# Fitting a small helical binder to a cytochrome P460 domain

How can a small protein cover a surface that mixes positive charge with hydrophobic side chains? That is the problem posed by this site on a cytochrome P460 domain-containing protein from Alphaproteobacteria, where arginines and nonpolar residues share both strands and helices. All structures and binding outcomes here are computed predictions, with no experimental measurement behind them.

The target sequence is: MKFKNTLAVPAFLLAVCPAGAQPANQDIALDPDYREGVQYTTVERGNISEELYAAAETIAAARAGSAFPEGAVITMDDSRDGELHRILVMEKRAEWADLSDAGSWQFRVFSPDGSPDMNEDGARCQACHASRANDDYVFTRARMLSD

The 74-residue binder starts as: WGPLFIMEKFEKIIEKKKKPKDKFDINDLMKKFMKFIEKKNEGKSEEEIEKSMEKYLDKFENMSFKEIVKLIEQ

Each round alters the parent sequence, meaning the best design so far.

## The N-terminus and helix 1

What happens with F5→V/E8→K in the binder's first helix? Predicted affinity falls sharply, and the parent sequence stays. Binder F5 rests against target R45, and E8 forms salt bridges with target R86 and R124, but the variant cannot be placed with confidence. A lysine facing those arginines would probably be repelled, though its effect cannot be separated from the valine's.

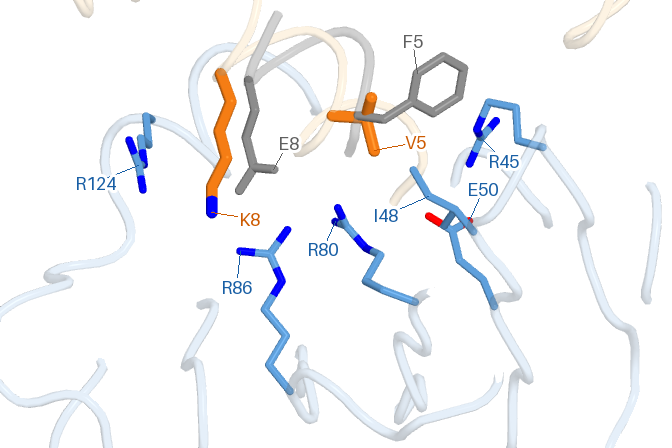
E8→K/F5→V beside target R45, R86 and R124, with old side chains gray, new ones orange and target residues blue. Dashes in these pictures mark polar contacts in a single prediction; the text goes by what most predictions agree on, which may be fewer bonds.

What does M7→Q do in the same helix? Predicted affinity holds about level, and the change is not kept. Glutamine touches target R124, as methionine does, and adds a hydrogen bond to its backbone. Binder E8 loses its salt bridge to that arginine, which may cancel the gain.

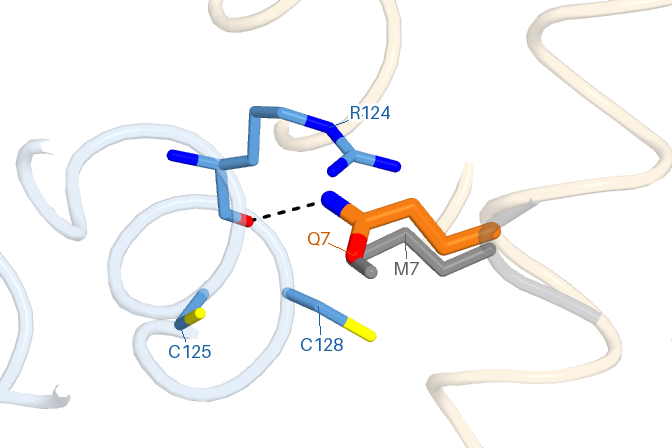
M7→Q beside target R124, C125 and C128.

And W1→I, in the N-terminal loop? Predicted affinity rises, making this the parent sequence. Tryptophan only grazes target F139 and T140, whereas isoleucine settles against I74, M76, L88, V89 and M90 on the target's strands. A compact, branched hydrocarbon appears to suit this hydrophobic patch.

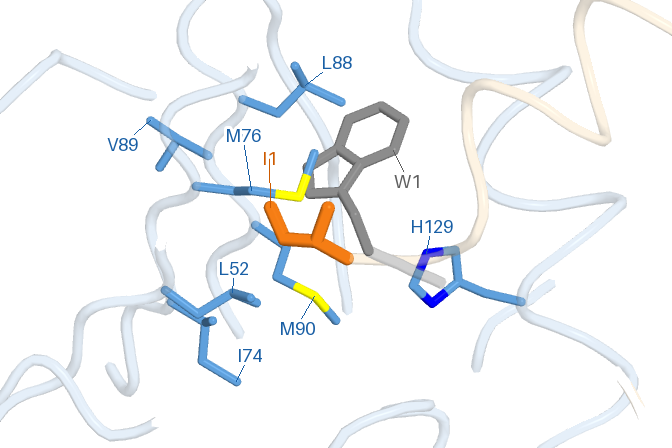
W1→I with target I74, M76, L88, V89 and M90.

## Helix 2 and the surrounding charges

How does N27→V fare in helix 2? It lowers predicted affinity and is set aside. Asparagine lies against R124 and A127 on a target helix, while valine meets A123 and R124. Losing a polar group beside the arginine may matter in this parent sequence, but the small shift offers no firm explanation.

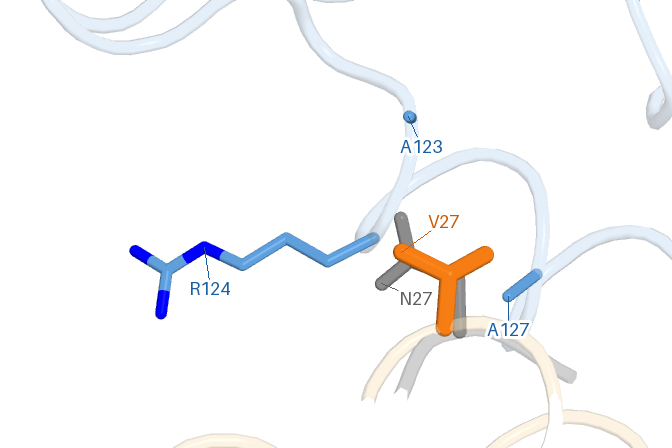
N27→V near target A123, R124 and A127.

What comes of I1→F/M34→A, in the loop and helix 2? Predicted affinity drops steeply, so neither is kept. Phenylalanine retains the hydrophobic patch, reaches target L52 and makes a backbone hydrogen bond to target H129. Alanine keeps methionine's contact with target C128 but loses F139. Meanwhile, binder M7 and N27 lose their packing against target R124, and E8 its salt bridge there. That loosening may explain the fall, although neither change can be blamed alone.

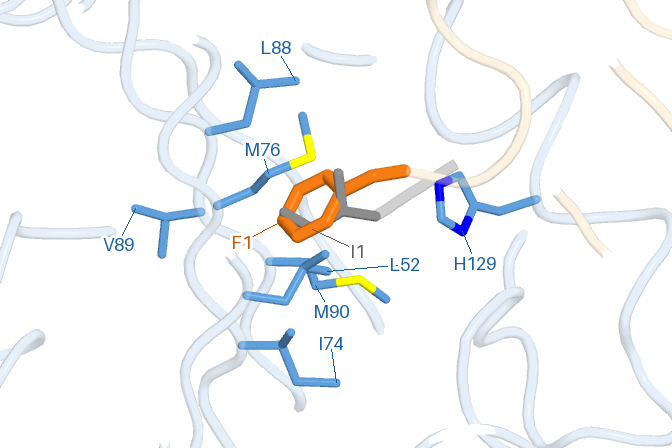
I1→F among target L52, I74, M76, L88, M90 and H129.

What follows from E11→K in helix 1? Predicted affinity falls a long way, and the parent sequence stands. Glutamate pairs with target R124, while lysine finds no lasting partner. Losing that attraction seems to outweigh binder M7's new contacts with target C125 and C128.

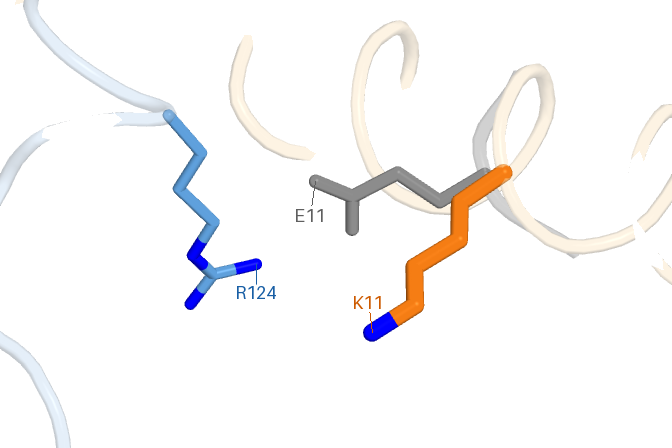
E11→K beside target R124.

What about E38→I/E50→W, in helices 2 and 3? Predicted affinity falls, and both glutamates stay. Binder E38 touches target S131 and pairs with R132, but isoleucine scarcely reaches either. Tryptophan still lies against target R45, without glutamate's salt bridge. Lost charge pairing is the likely cost, with each position's share unknown.

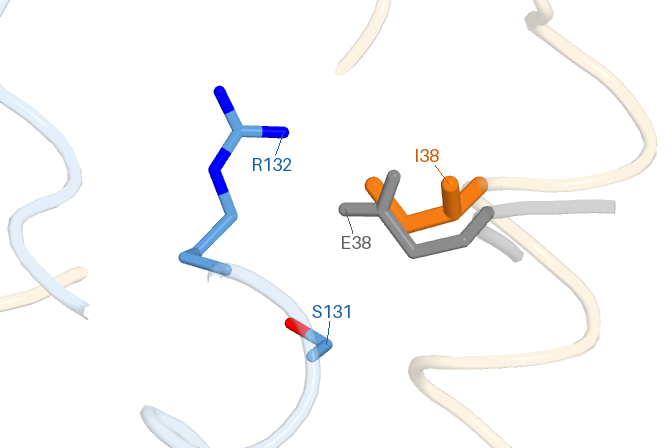
E38→I near target S131 and R132.

How does the binder respond to I1→V/E11→H/M30→F? Predicted affinity plunges, and the set is discarded. In the parent sequence, I1 occupies the hydrophobic patch, E11 pairs with target R124, and M30 in helix 2 covers target A127 and C128. The variant has no reliable modelled placement. Removing E11's charge is a plausible contributor, but the smaller valine and rigid phenylalanine could also matter.

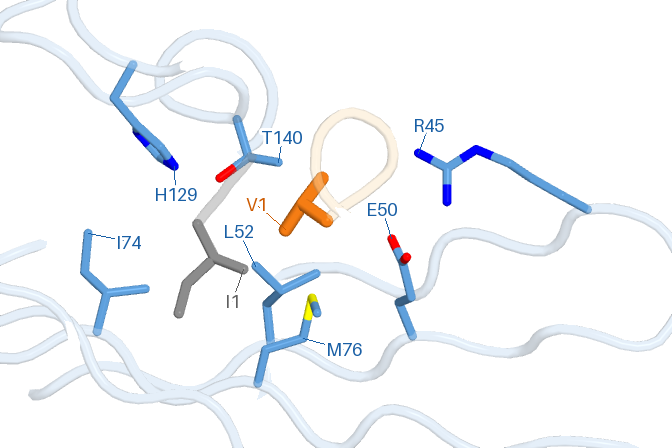
I1→V, laid onto the earlier design's pose, near target L52, I74, M76 and H129.

What does E38→P do on its own? Predicted affinity declines, so glutamate remains. Proline gives up the contact with target S131 and the salt bridge to R132, and binder I1 slips off target M76. The missing charge probably hurts, and proline may also distort helix 2.

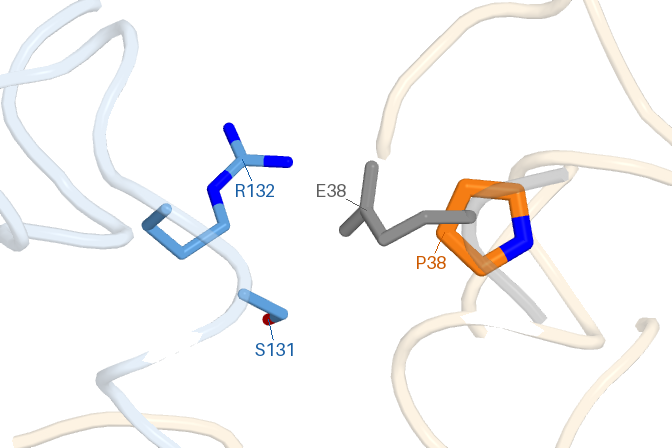
E38→P with target S131 and R132.

What is the effect of E11→D? Predicted affinity falls, and the change is dropped. Aspartate still pairs with target R124, and binder I26 and N27 gain interactions there. However, binder E8 loses its bridge to that arginine, and I1 loses target M76. The shorter acid may hold its partner only by displacing other contacts, suggesting that reach matters alongside charge.

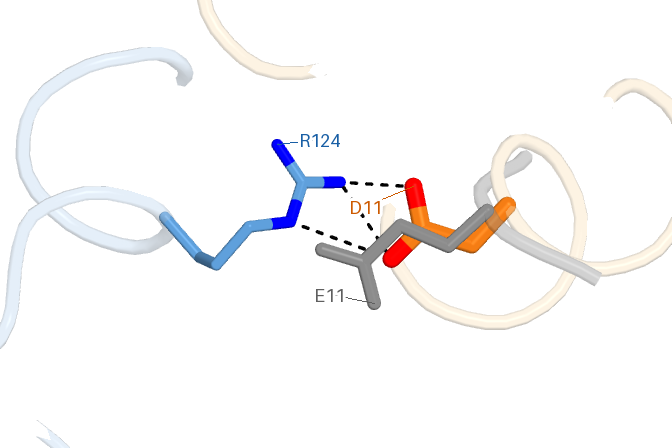
E11→D beside target R124.

## Along helices 2 and 3

Where does E50→H in binder helix 3 lead? Predicted affinity is essentially unchanged, and the parent sequence is retained. Histidine stays against target R45, replacing the salt bridge with a hydrogen bond. Binder E47 picks up salt bridges to target R45 and R143, so a nearby acid may be compensating.

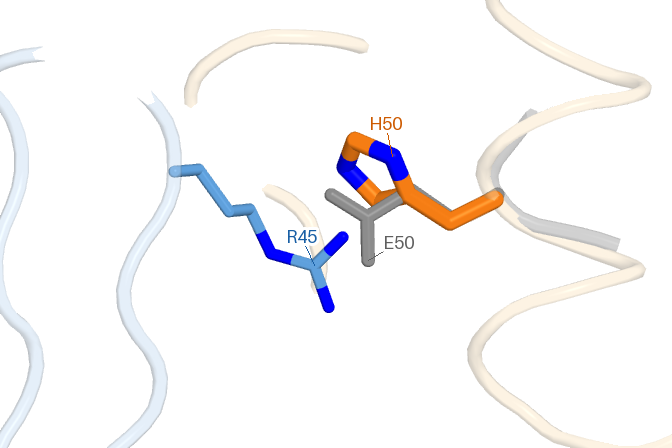
Binder E50→H next to target R45.

How does M30→I play out? Predicted affinity rises, and the change is carried forward. Isoleucine keeps methionine's contacts with target A127 and C128 and adds R124. Nearby packing rearranges, with binder M7 moving from target R124 to C128 and binder E8 settling against R124. The less flexible side chain may fit this target helix more snugly.

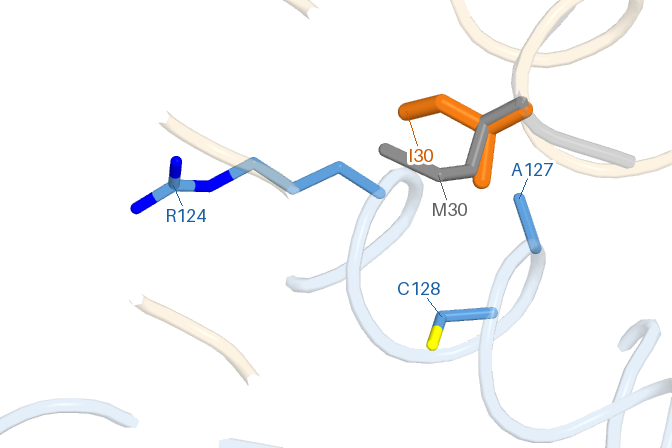
M30→I with target R124, A127 and C128.

## The strand patch and its flanks

What happens with L4→Q in helix 1? Predicted affinity goes down, and leucine stays. Leucine spans target R86 and L88, whereas glutamine touches only L88. Binder G2 also loses a backbone hydrogen bond to target H129. A polar amide is probably a poorer match for the target's leucine and the hydrocarbon stem of its arginine.

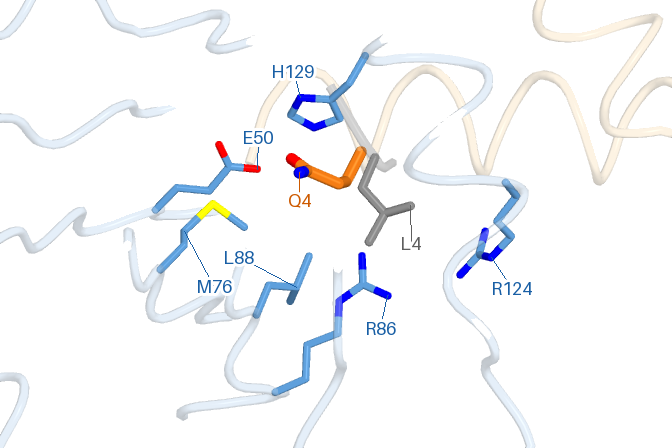
L4→Q near target M76, R86, L88, R124 and H129.

And K35→F/I49→L, in helices 2 and 3? Predicted affinity climbs, and both enter the parent sequence. Lysine has no persistent target contact, while phenylalanine lies against target A130 and S131. Binder position 49 merely brushes target R132 with either side chain. The ring's added packing is a plausible explanation, but this round does not isolate it.

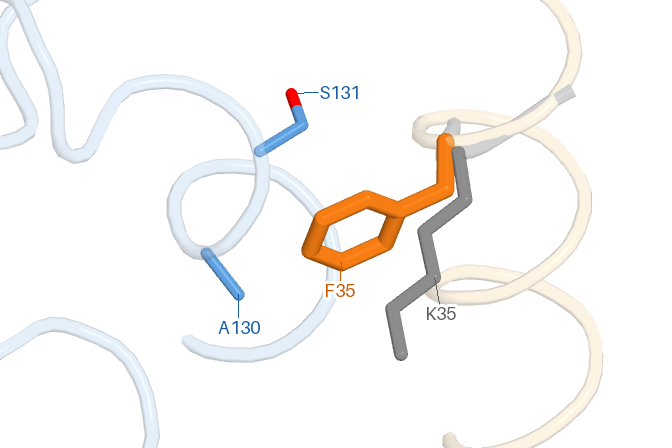
K35→F beside target A130 and S131.

What results from I1→W/L4→G/F5→N? Predicted affinity falls, leaving the parent sequence in place. Tryptophan touches target M76, L88 and F107 but gives up isoleucine's contacts with I74, V89 and M90. Glycine loses leucine's hold on target R86 and L88. Asparagine stays against target I48 and trades packing for a hydrogen bond at target R45. Poorer hydrophobic coverage may be responsible, consistent with the single changes at binder positions 1 and 4.

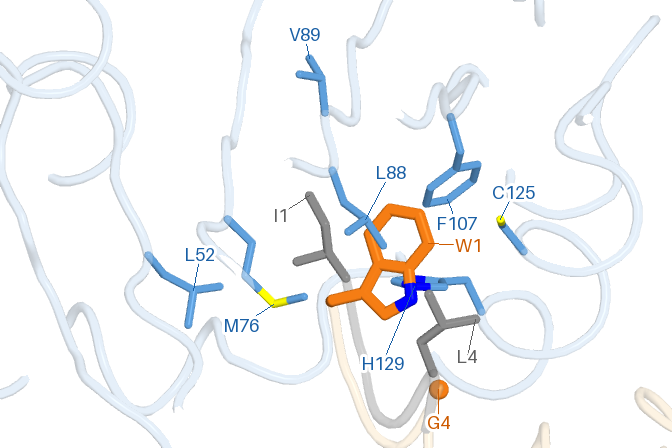
I1→W/L4→G among target L52, M76, L88, V89 and F107.

How does F5→S/N27→V/M34→A turn out? Predicted affinity rises, and all three are adopted. Serine exchanges phenylalanine's packing against target R45 and I48 for a hydrogen bond to R45, which binder I6 now touches. Valine keeps asparagine's contacts with target A123 and R124. Alanine retains target C128 but releases F139, which binder E46 picks up. N27→V lowers predicted affinity in an earlier parent sequence, and M34→A belongs to a losing pair. Either serine may outweigh them or the altered surroundings may accommodate them, so no change earns sole credit.

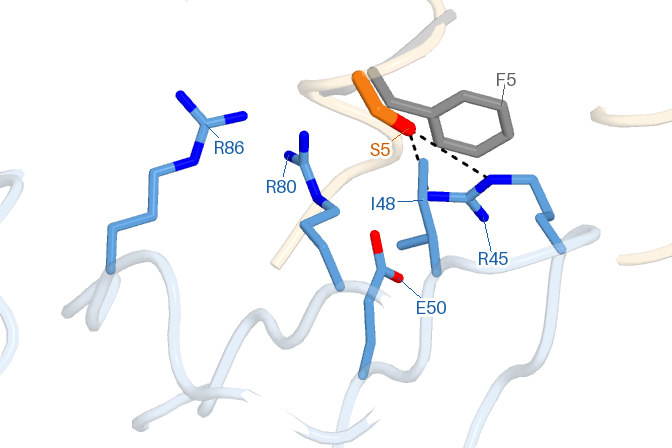
F5→S near target R45, I48, R80 and R86.

## The whole interface

That round gives the best design, with predicted affinity far above the start and a confidently modelled interface. It carries W1→I/F5→S/N27→V/M30→I/M34→A/K35→F/I49→L.

Its sequence is: IGPLSIMEKFEKIIEKKKKPKDKFDIVDLIKKFAFFIEKKNEGKSEEELEKSMEKYLDKFENMSFKEIVKLIEQ

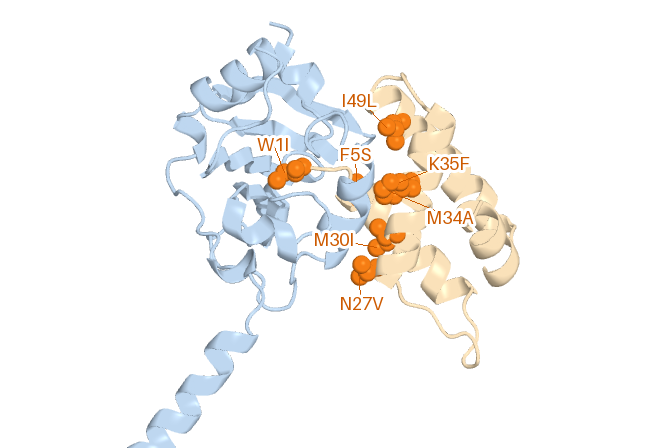
The final complex, with the target pale blue, the binder pale orange and side chains that differ from the start as orange spheres.

What does this target want from a binder? The predictions favor aliphatic side chains on its nonpolar surfaces: binder I1 on the strand patch, L4 against target R86 and L88, and I30 against target A127 and C128. Around these they favor acids facing arginines: binder E8 at target R86 and R124, a full-length glutamate at position 11 for R124, and E38 for R132. Binder position 50 is more forgiving and accepts histidine. An aromatic F35 and a small, polar S5 also feature, though their support comes only from combined changes.

The predictions argue against lysine facing the arginines, a shorter acid at binder position 11, a polar residue at 4 and proline at 38. Designs with a large ring at position 1 also trail their isoleucine counterparts. Added contacts alone do not ensure higher predicted affinity, particularly when the salt bridges to target R124 are disturbed.